Side-chain edits in a minibinder against a bacterial BolA/IbaG protein

The binder covered an exposed β-strand edge of the target, a bacterial BolA/IbaG family iron-sulfur metabolism protein, together with a neighbouring helix and nearby loops. All structures and outcomes described here were computed predictions, and none was tested by experiment.

Target sequence: MKLCDQIQKALEAHFKTVLIRDERGDGHFVQVVCVDDIFNGQSLVARSRGINKVVLPWQEKVHAWSVKGFTFDEWERKKDTFEYQQYQHYPKY

Starting binder, 92 residues: SEEREQARELLKLARKIARSFERYAKKQPDPAGLYRDVRELKRIIREIERLLREPGPPSKRDLKRLNERLKRIVKKNPKVPLPFVFIEGPDD

In silico complex, binder last:
Amino acid sequence: MKLCDQIQKALEAHFKTVLIRDERGDGHFVQVVCVDDIFNGQSLVARSRGINKVVLPWQEKVHAWSVKGFTFDEWERKKDTFEYQQYQHYPKY
Amino acid sequence: SEEREQARELLKLARKIARSFERYAKKQPDPAGLYRDVRELKRIIREIERLLREPGPPSKRDLKRLNERLKRIVKKNPKVPLPFVFIEGPDD
Repeated sequence: MKLCDQIQKALEAHFKTVLIRDERGDGHFVQVVCVDDIFNGQSLVARSRGINKVVLPWQEKVHAWSVKGFTFDEWERKKDTFEYQQYQHYPKY
Repeated sequence: SEEREQARELLKLARKIARSFERYAKKQPDPAGLYRDVRELKRIIREIERLLREPGPPSKRDLKRLNERLKRIVKKNPKVPLPFVFIEGPDD
């Protein structure tokens, strides 16, 4: 199983929607988006701590991470922008 | 403030990156490019330190700009030892 698939499966156990992007295809820079209303009322730092706890087993295997937590309202405003259309979308089914 | 919390985390990250780059550069046969990156990292660190000394919260725009500068340096140097975790948000 590829590294990003393992990470996504772990995150999907905790967050409603997970998008992941291996920017260069080599595992060196991994971009993670988690969408869940559990993030309501949380600072960016608090959201990132929640995501980092889940990805901790893989943290040392990736050169650099970008982690972002969105509420569904926030995600609706961003999902169709050019920045986020490039994320790998793993179906939950 | 949330911006001050974010700036402190960005400073911790920038310092970690700079230490890793400097350690890695010492071991390279042609380190000039890495030392140029270390100098840029130190400039970024000083700017974050300045923002934290000022009264009031740092602007989200300044923090985003500094974060993007760090990311660019890290992405260009994939062999520098791991990991670097960037804290970002919906406003990015």

Binder residues 84 to 88 paired through their backbone with the target's His63, Trp65 and Val67. The binder's first helix lay against target residues Ser43 to Val45, and its third helix reached Glu23, Phe29 and His63. Each variant was made from, and compared with, the best design so far, called the baseline.

With P90Q, predicted binding weakened, and the edit was dropped. Pro90, in the binder's C-terminal loop, had rested on the target's Phe70 and Glu74. Glutamine touched Leu44 and Phe70 and hydrogen-bonded to the Gly69 backbone, but binder Glu88 lost its backbone pairing with target Val67. Fraying at the strand's end may have outweighed the new bond.

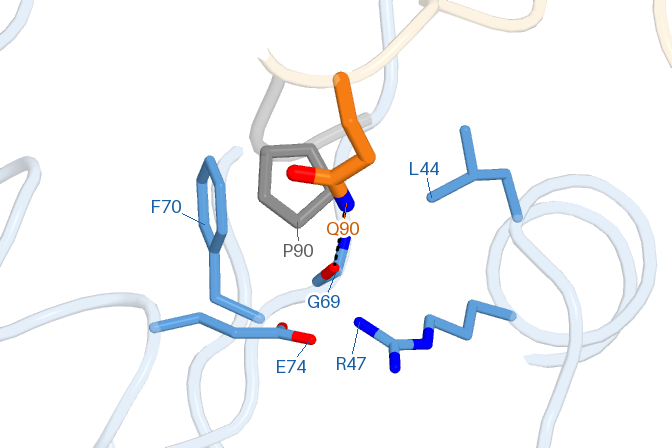
P90Q near target Leu44, Gly69, Phe70 and Glu74, with the old side chain gray, the new one orange and target residues blue. In every panel, a dashed line is a polar contact in that particular model; a bond that most other predictions lack is treated as absent in the text.

I87Y was flagged as a predicted gain in affinity and entered the baseline. On the binder's strand, isoleucine had contacted Leu44, Val45 and Ser48 of the target helix. Tyrosine gave up Leu44 but extended to Arg49 and Asn52, while binder Phe86 settled against target Trp65. A long ring with a polar tip plausibly suited this partly polar helix face.

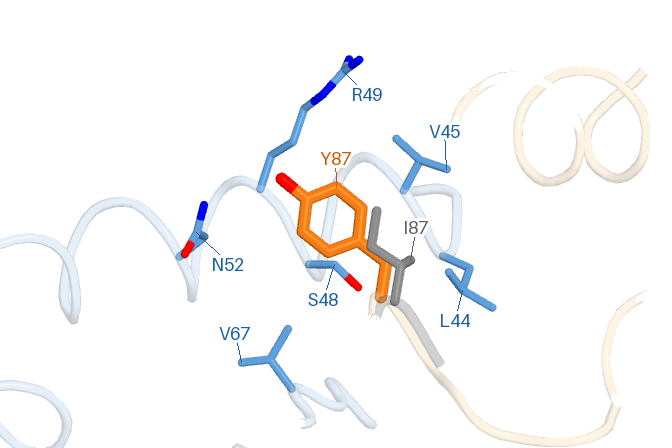
I87Y with target Leu44, Val45, Ser48, Arg49 and Asn52.

The expected effect of Q6Y was stronger binding, and it too was carried forward. In the binder's first helix, glutamine had lain against target Leu44, whereas tyrosine lay against Val45. Binder Glu2 and Pro90 now packed against Leu44, and the backbone of binder Gly89 bonded to target Lys68. Better coverage of the hydrophobic Leu44 and Val45 may explain the gain.

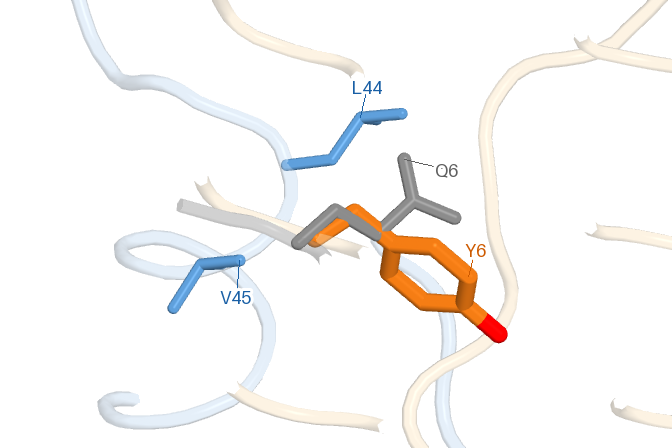
Q6Y with target Leu44 and Val45.

Computed affinity after D91N stood about level with the baseline, which was retained. Asp91, in the binder's tail, had formed a salt bridge with target Lys68 and touched Lys78. Asparagine kept both partners, with a hydrogen bond replacing the salt bridge, suggesting that the charge was dispensable.

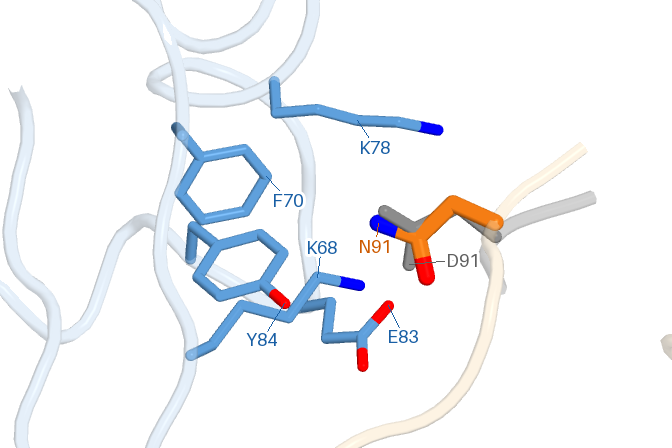
D91N with target Lys68, Phe70 and Lys78.

Swapping in K75Q and F86L was predicted to leave a far weaker binder, and neither was kept. In the binder's third helix, Gln75 reduced a salt bridge with target Glu23 to a hydrogen bond while still touching Phe29. On the strand, Leu86 preserved the backbone pairing but lost the ring's packing against target Trp65. Either loss could have contributed.

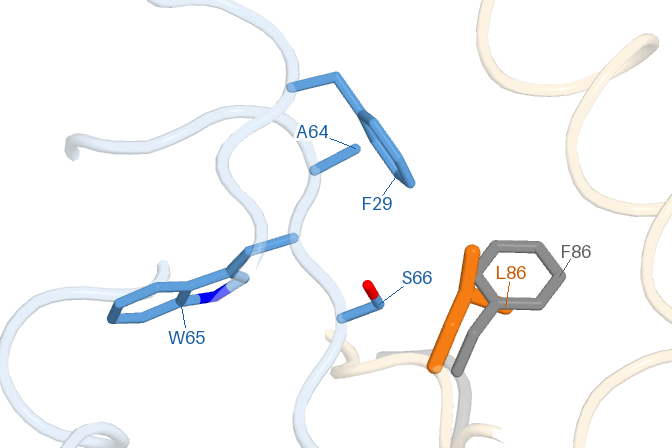
F86L with target Phe29, Ala64, Trp65 and Ser66.

Following N77H and P90T, the binder was modelled to bind about as strongly as before, so the baseline stood. Both loop positions kept their roles. Residue 77 bonded to target His63 through its backbone, which needs no particular side chain, and threonine met target Leu44 as proline had.

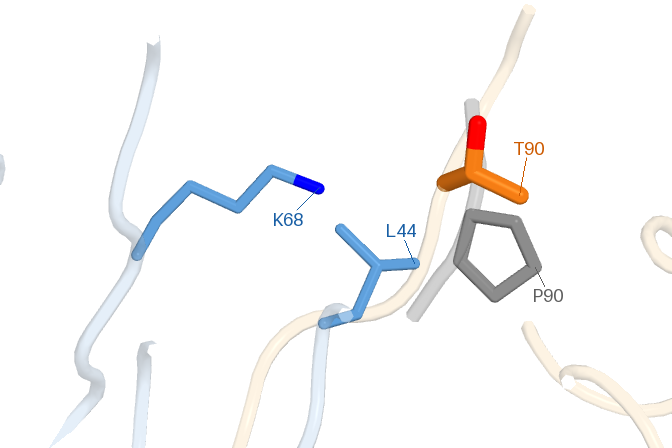
P90T with target Leu44 and Lys68.

With F86H, predicted binding weakened greatly, and phenylalanine stayed. Histidine maintained the backbone bonds to target Trp65 and Val67 but no longer packed against Trp65, and binder Val74 and Phe84 lost their packing against target His63. Strand pairing alone thus seemed insufficient, with the smaller, more polar ring a poor substitute for a hydrophobic one.

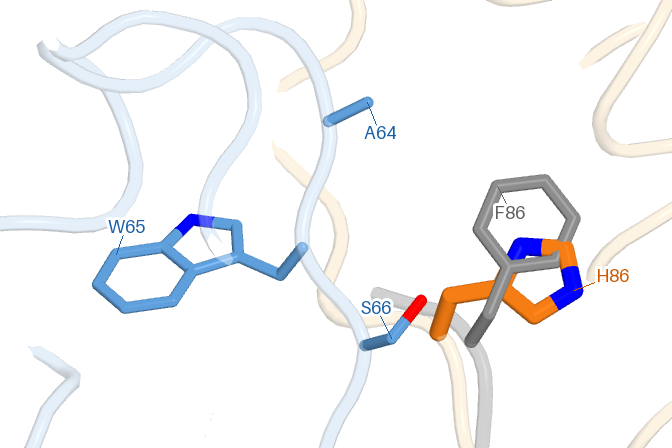
F86H with target Ala64, Trp65 and Ser66.

G89D registered as a large predicted loss of affinity and was discarded. Just beyond the binder's strand, Gly89 had made a backbone hydrogen bond to target Lys68. Aspartate lost that bond and only grazed Leu44, while binder Tyr87 slipped off target Arg49. Glycine may have permitted a backbone shape or close approach that aspartate could not.

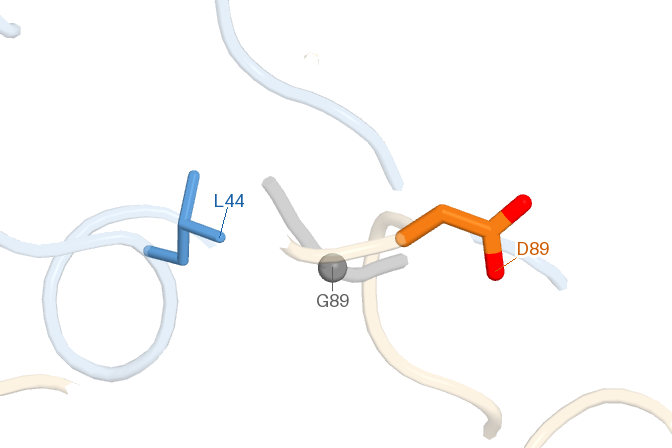
G89D with target Leu44.

The expected effect of E2L with V74S was weaker binding, and the pair was dropped. Binder Glu2 had touched target Leu44 and hydrogen-bonded to its backbone, as carboxylates often do at the start of a helix. Leucine, whose side chain cannot do this, rested on Ser43 instead. In the binder's third helix, Ser74 kept the backbone bond to target His63 but lost valine's packing there. The two effects could not be separated.

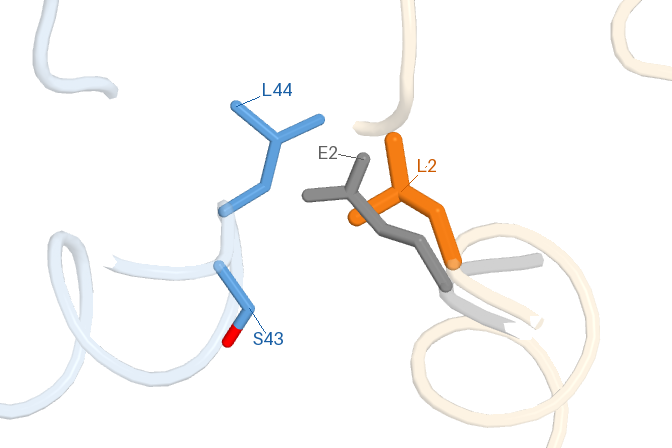
E2L with target Ser43 and Leu44.

Predicted affinity after P78T and D92Y roughly matched the baseline, and neither was adopted. In the loop before the binder's strand, Thr78 exchanged a backbone bond to target His63 for packing against His28 and His63. At the binder's terminus, Tyr92 replaced a salt bridge to target Lys78 with a backbone bond. These trades were either minor or offsetting.

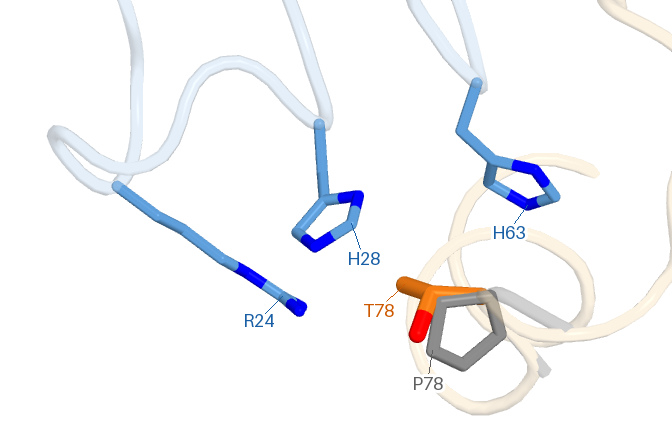
P78T with target Arg24, His28 and His63.

Swapping in D91S left an about equally good binder in the predictions, and aspartate was retained. Serine gave up the salt bridge to target Lys68 and hydrogen-bonded to Lys78, as did the backbone of binder Asp92. As with asparagine, a neutral polar group appeared adequate beside these flexible lysines.

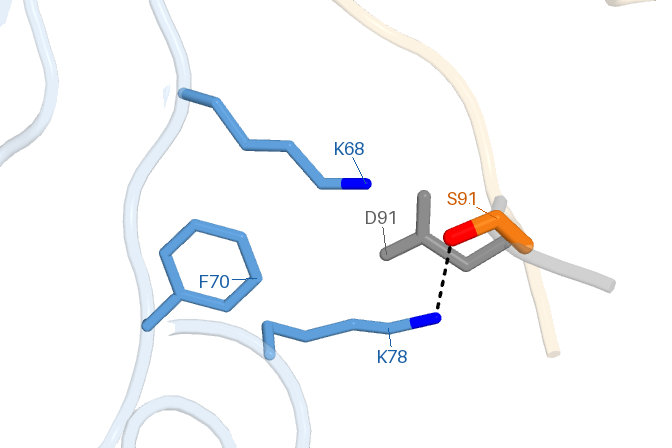
D91S with target Lys68, Phe70 and Lys78.

Following P78Y and E88F, the binder was predicted to bind far more weakly, and both were rejected. Binder Tyr78 kept its backbone bond to target His63 and added packing there and on His28. Binder Glu88 had hydrogen-bonded to target Ser66, paired with the Val67 backbone and leaned on Lys68; phenylalanine abandoned all of these for Leu44. Binder Phe84 also lost its pairing with His63. Disruption from position 88 seemed the likelier cause, although that edit was not examined alone.

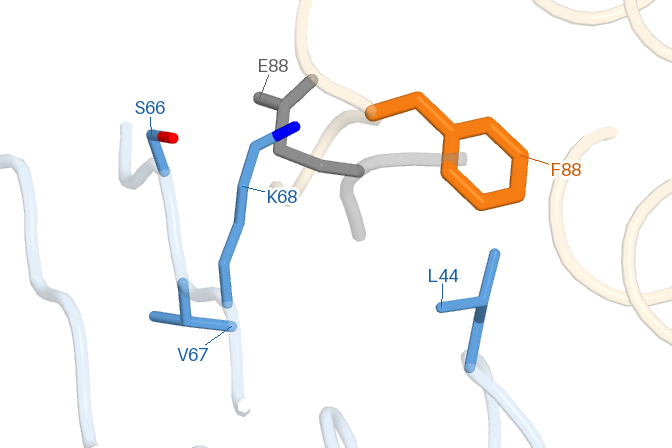
E88F with target Leu44, Ser66, Val67 and Lys68.

With E9Q and K71E, modelled binding fell sharply, leaving the baseline unchanged. In the binder's first helix, Gln9 still touched target Val45 but lost the salt bridge to Arg49. In the third helix, Glu71 scarcely reached target Phe29, against which lysine had packed. The hydrogen bonds from binder Glu88 to target Ser66 and from binder Gly89 to target Lys68 also disappeared, as did the packing of binder Phe86 against Trp65, so the disturbance apparently spread to the strand.

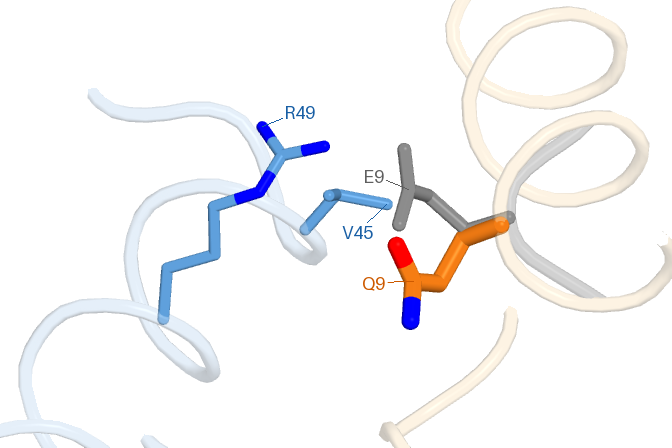
E9Q with target Val45 and Arg49.

L82M was flagged as making little difference to predicted affinity and was not kept. Leucine and methionine at this binder loop position both merely brushed target His63, so exchanging one hydrophobic chain for another presumably changed little.

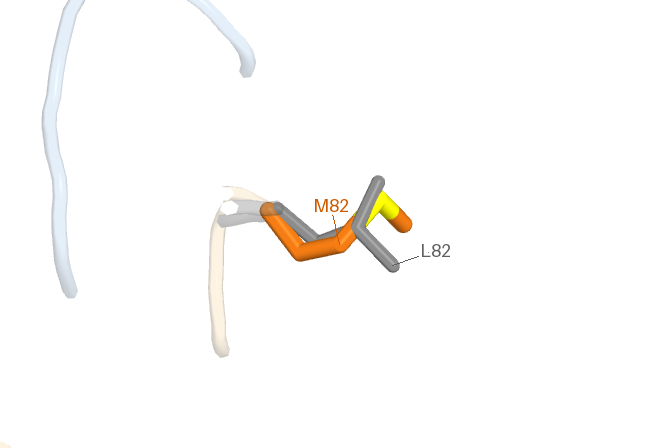
L82M, with no target residue close enough to be drawn.

The expected effect of K79E with L82G was stronger binding, and both joined the baseline. Binder loop residue 79 had no lasting target contact in either form, and Gly82 only skimmed target Glu60 and His63. Nearby, binder Pro78, Pro83 and Val85 gained packing against target His28, Glu60 and Gln59, respectively, while binder Val74 and Asn77 let go of His63. The loop may have resettled, but the same packing gains had appeared with N77H and P90T without benefit. The contacts therefore did not clearly explain the result, and neither edit could be credited alone.

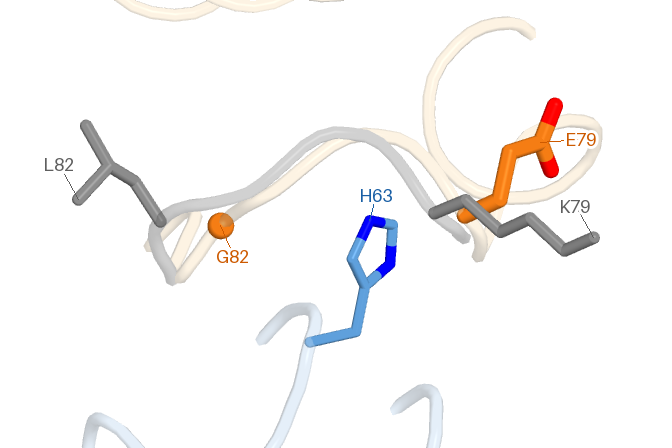
L82G and K79E with target His63.

Computed affinity after E5L and F86Q stood below that of the new baseline, and both were dropped. Glu5, in the binder's first helix, had hydrogen-bonded to target Ser43 and packed against Val45, whereas leucine hardly met either. Binder Gln86 kept the strand pairing but lost packing against target Trp65, as leucine and histidine had at that position. Both edits may have carried a cost.

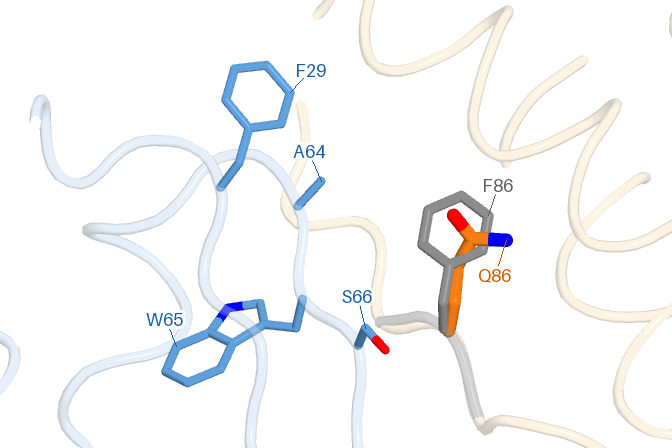
F86Q with target Phe29, Ala64, Trp65 and Ser66.

Swapping in P90F was predicted to give a comparable binder, and proline remained. Phenylalanine lay against target Leu44, as proline and threonine had. This tail position seemed to tolerate different sizes without rewarding extra bulk.

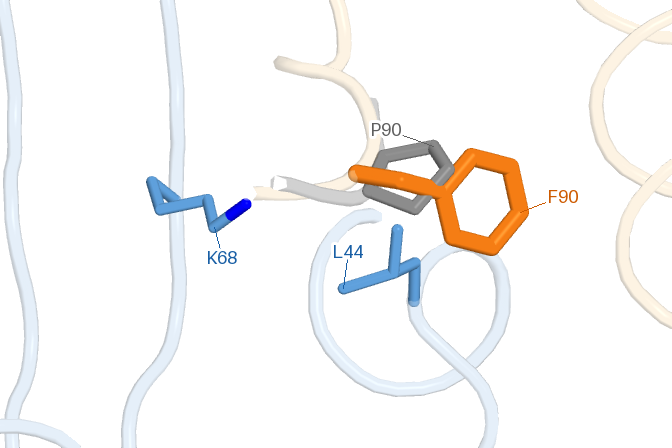
P90F with target Leu44 and Lys68.

Following K71Q, the binder was computed to hold the target about as strongly as before, and lysine was kept. Glutamine made only glancing contact with target Phe29 and Ser66, where lysine had packed against Phe29. A positive charge at binder position 71 therefore appeared unnecessary.

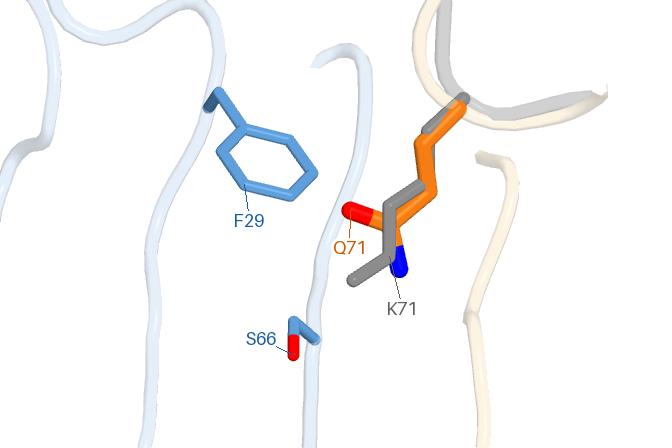
K71Q with target Phe29 and Ser66.

With K71A, predicted binding weakened greatly, and the edit was discarded. Alanine lost target Phe29 and found no steady partner. Binder Glu88 traded its hydrogen bond to target Ser66 for a salt bridge with Lys68, and binder Gly89 lost its backbone bond to Lys68. The same shift had occurred in the variant containing K71E, but not with K71Q. A long, non-acidic side chain at 71 may thus have helped hold the strand's end in place.

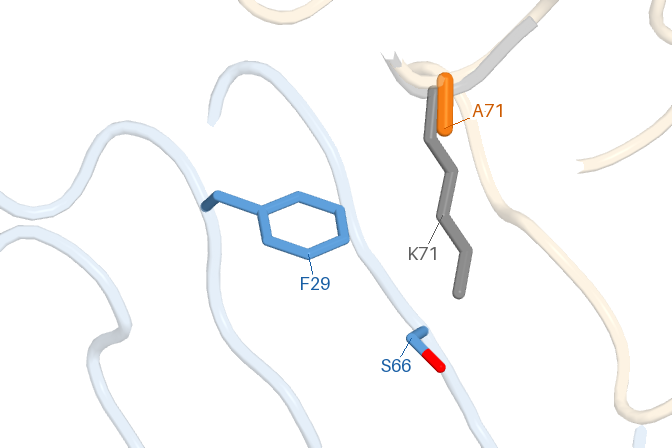
K71A with target Phe29 and Ser66.

The best design overall carried Q6Y, K79E, L82G and I87Y. It was predicted to bind far better than the starting design, and its interface was modelled with confidence.

Final binder: SEEREYARELLKLARKIARSFERYAKKQPDPAGLYRDVRELKRIIREIERLLREPGPPSKRDLKRLNERLKRIVKKNPEVPGPFVFYEGPDD

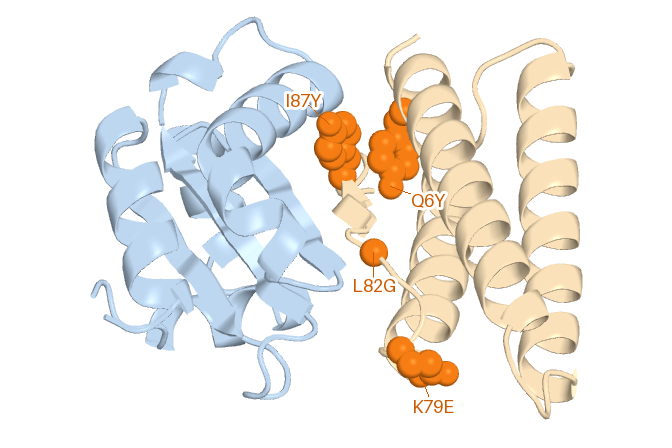
The final complex, with the target pale blue, the binder pale orange and the side chains that differ from the start shown as orange spheres.

Overall, the predictions favored a binder whose residues 84 to 88 paired with the target's strand edge, supported by suitable side chains. These were phenylalanine at 86 against target Trp65, tyrosine at 87 along the target helix from Val45 to Asn52, and probably glutamate at 88 beside target Ser66, followed by glycine at 89. In the binder's first helix they favored tyrosine at 6 over target Val45, and in the third, lysine or glutamine at 71 near target Phe29. Paired edits gave less direct support to binder glutamates at 2, 5 and 9, facing the target's Leu44 backbone, Ser43 and Arg49, to binder Lys75 opposite target Glu23, and to Glu79 with Gly82 in the binder loop. Binder positions 77, 91 and 92 tolerated the substitutions tried, and 78 and 90 tolerated some. The predictions argued against smaller or more polar residues at 86, aspartate at 89, alanine at 71, glutamine at 90, and changes that loosened the end of the paired strand.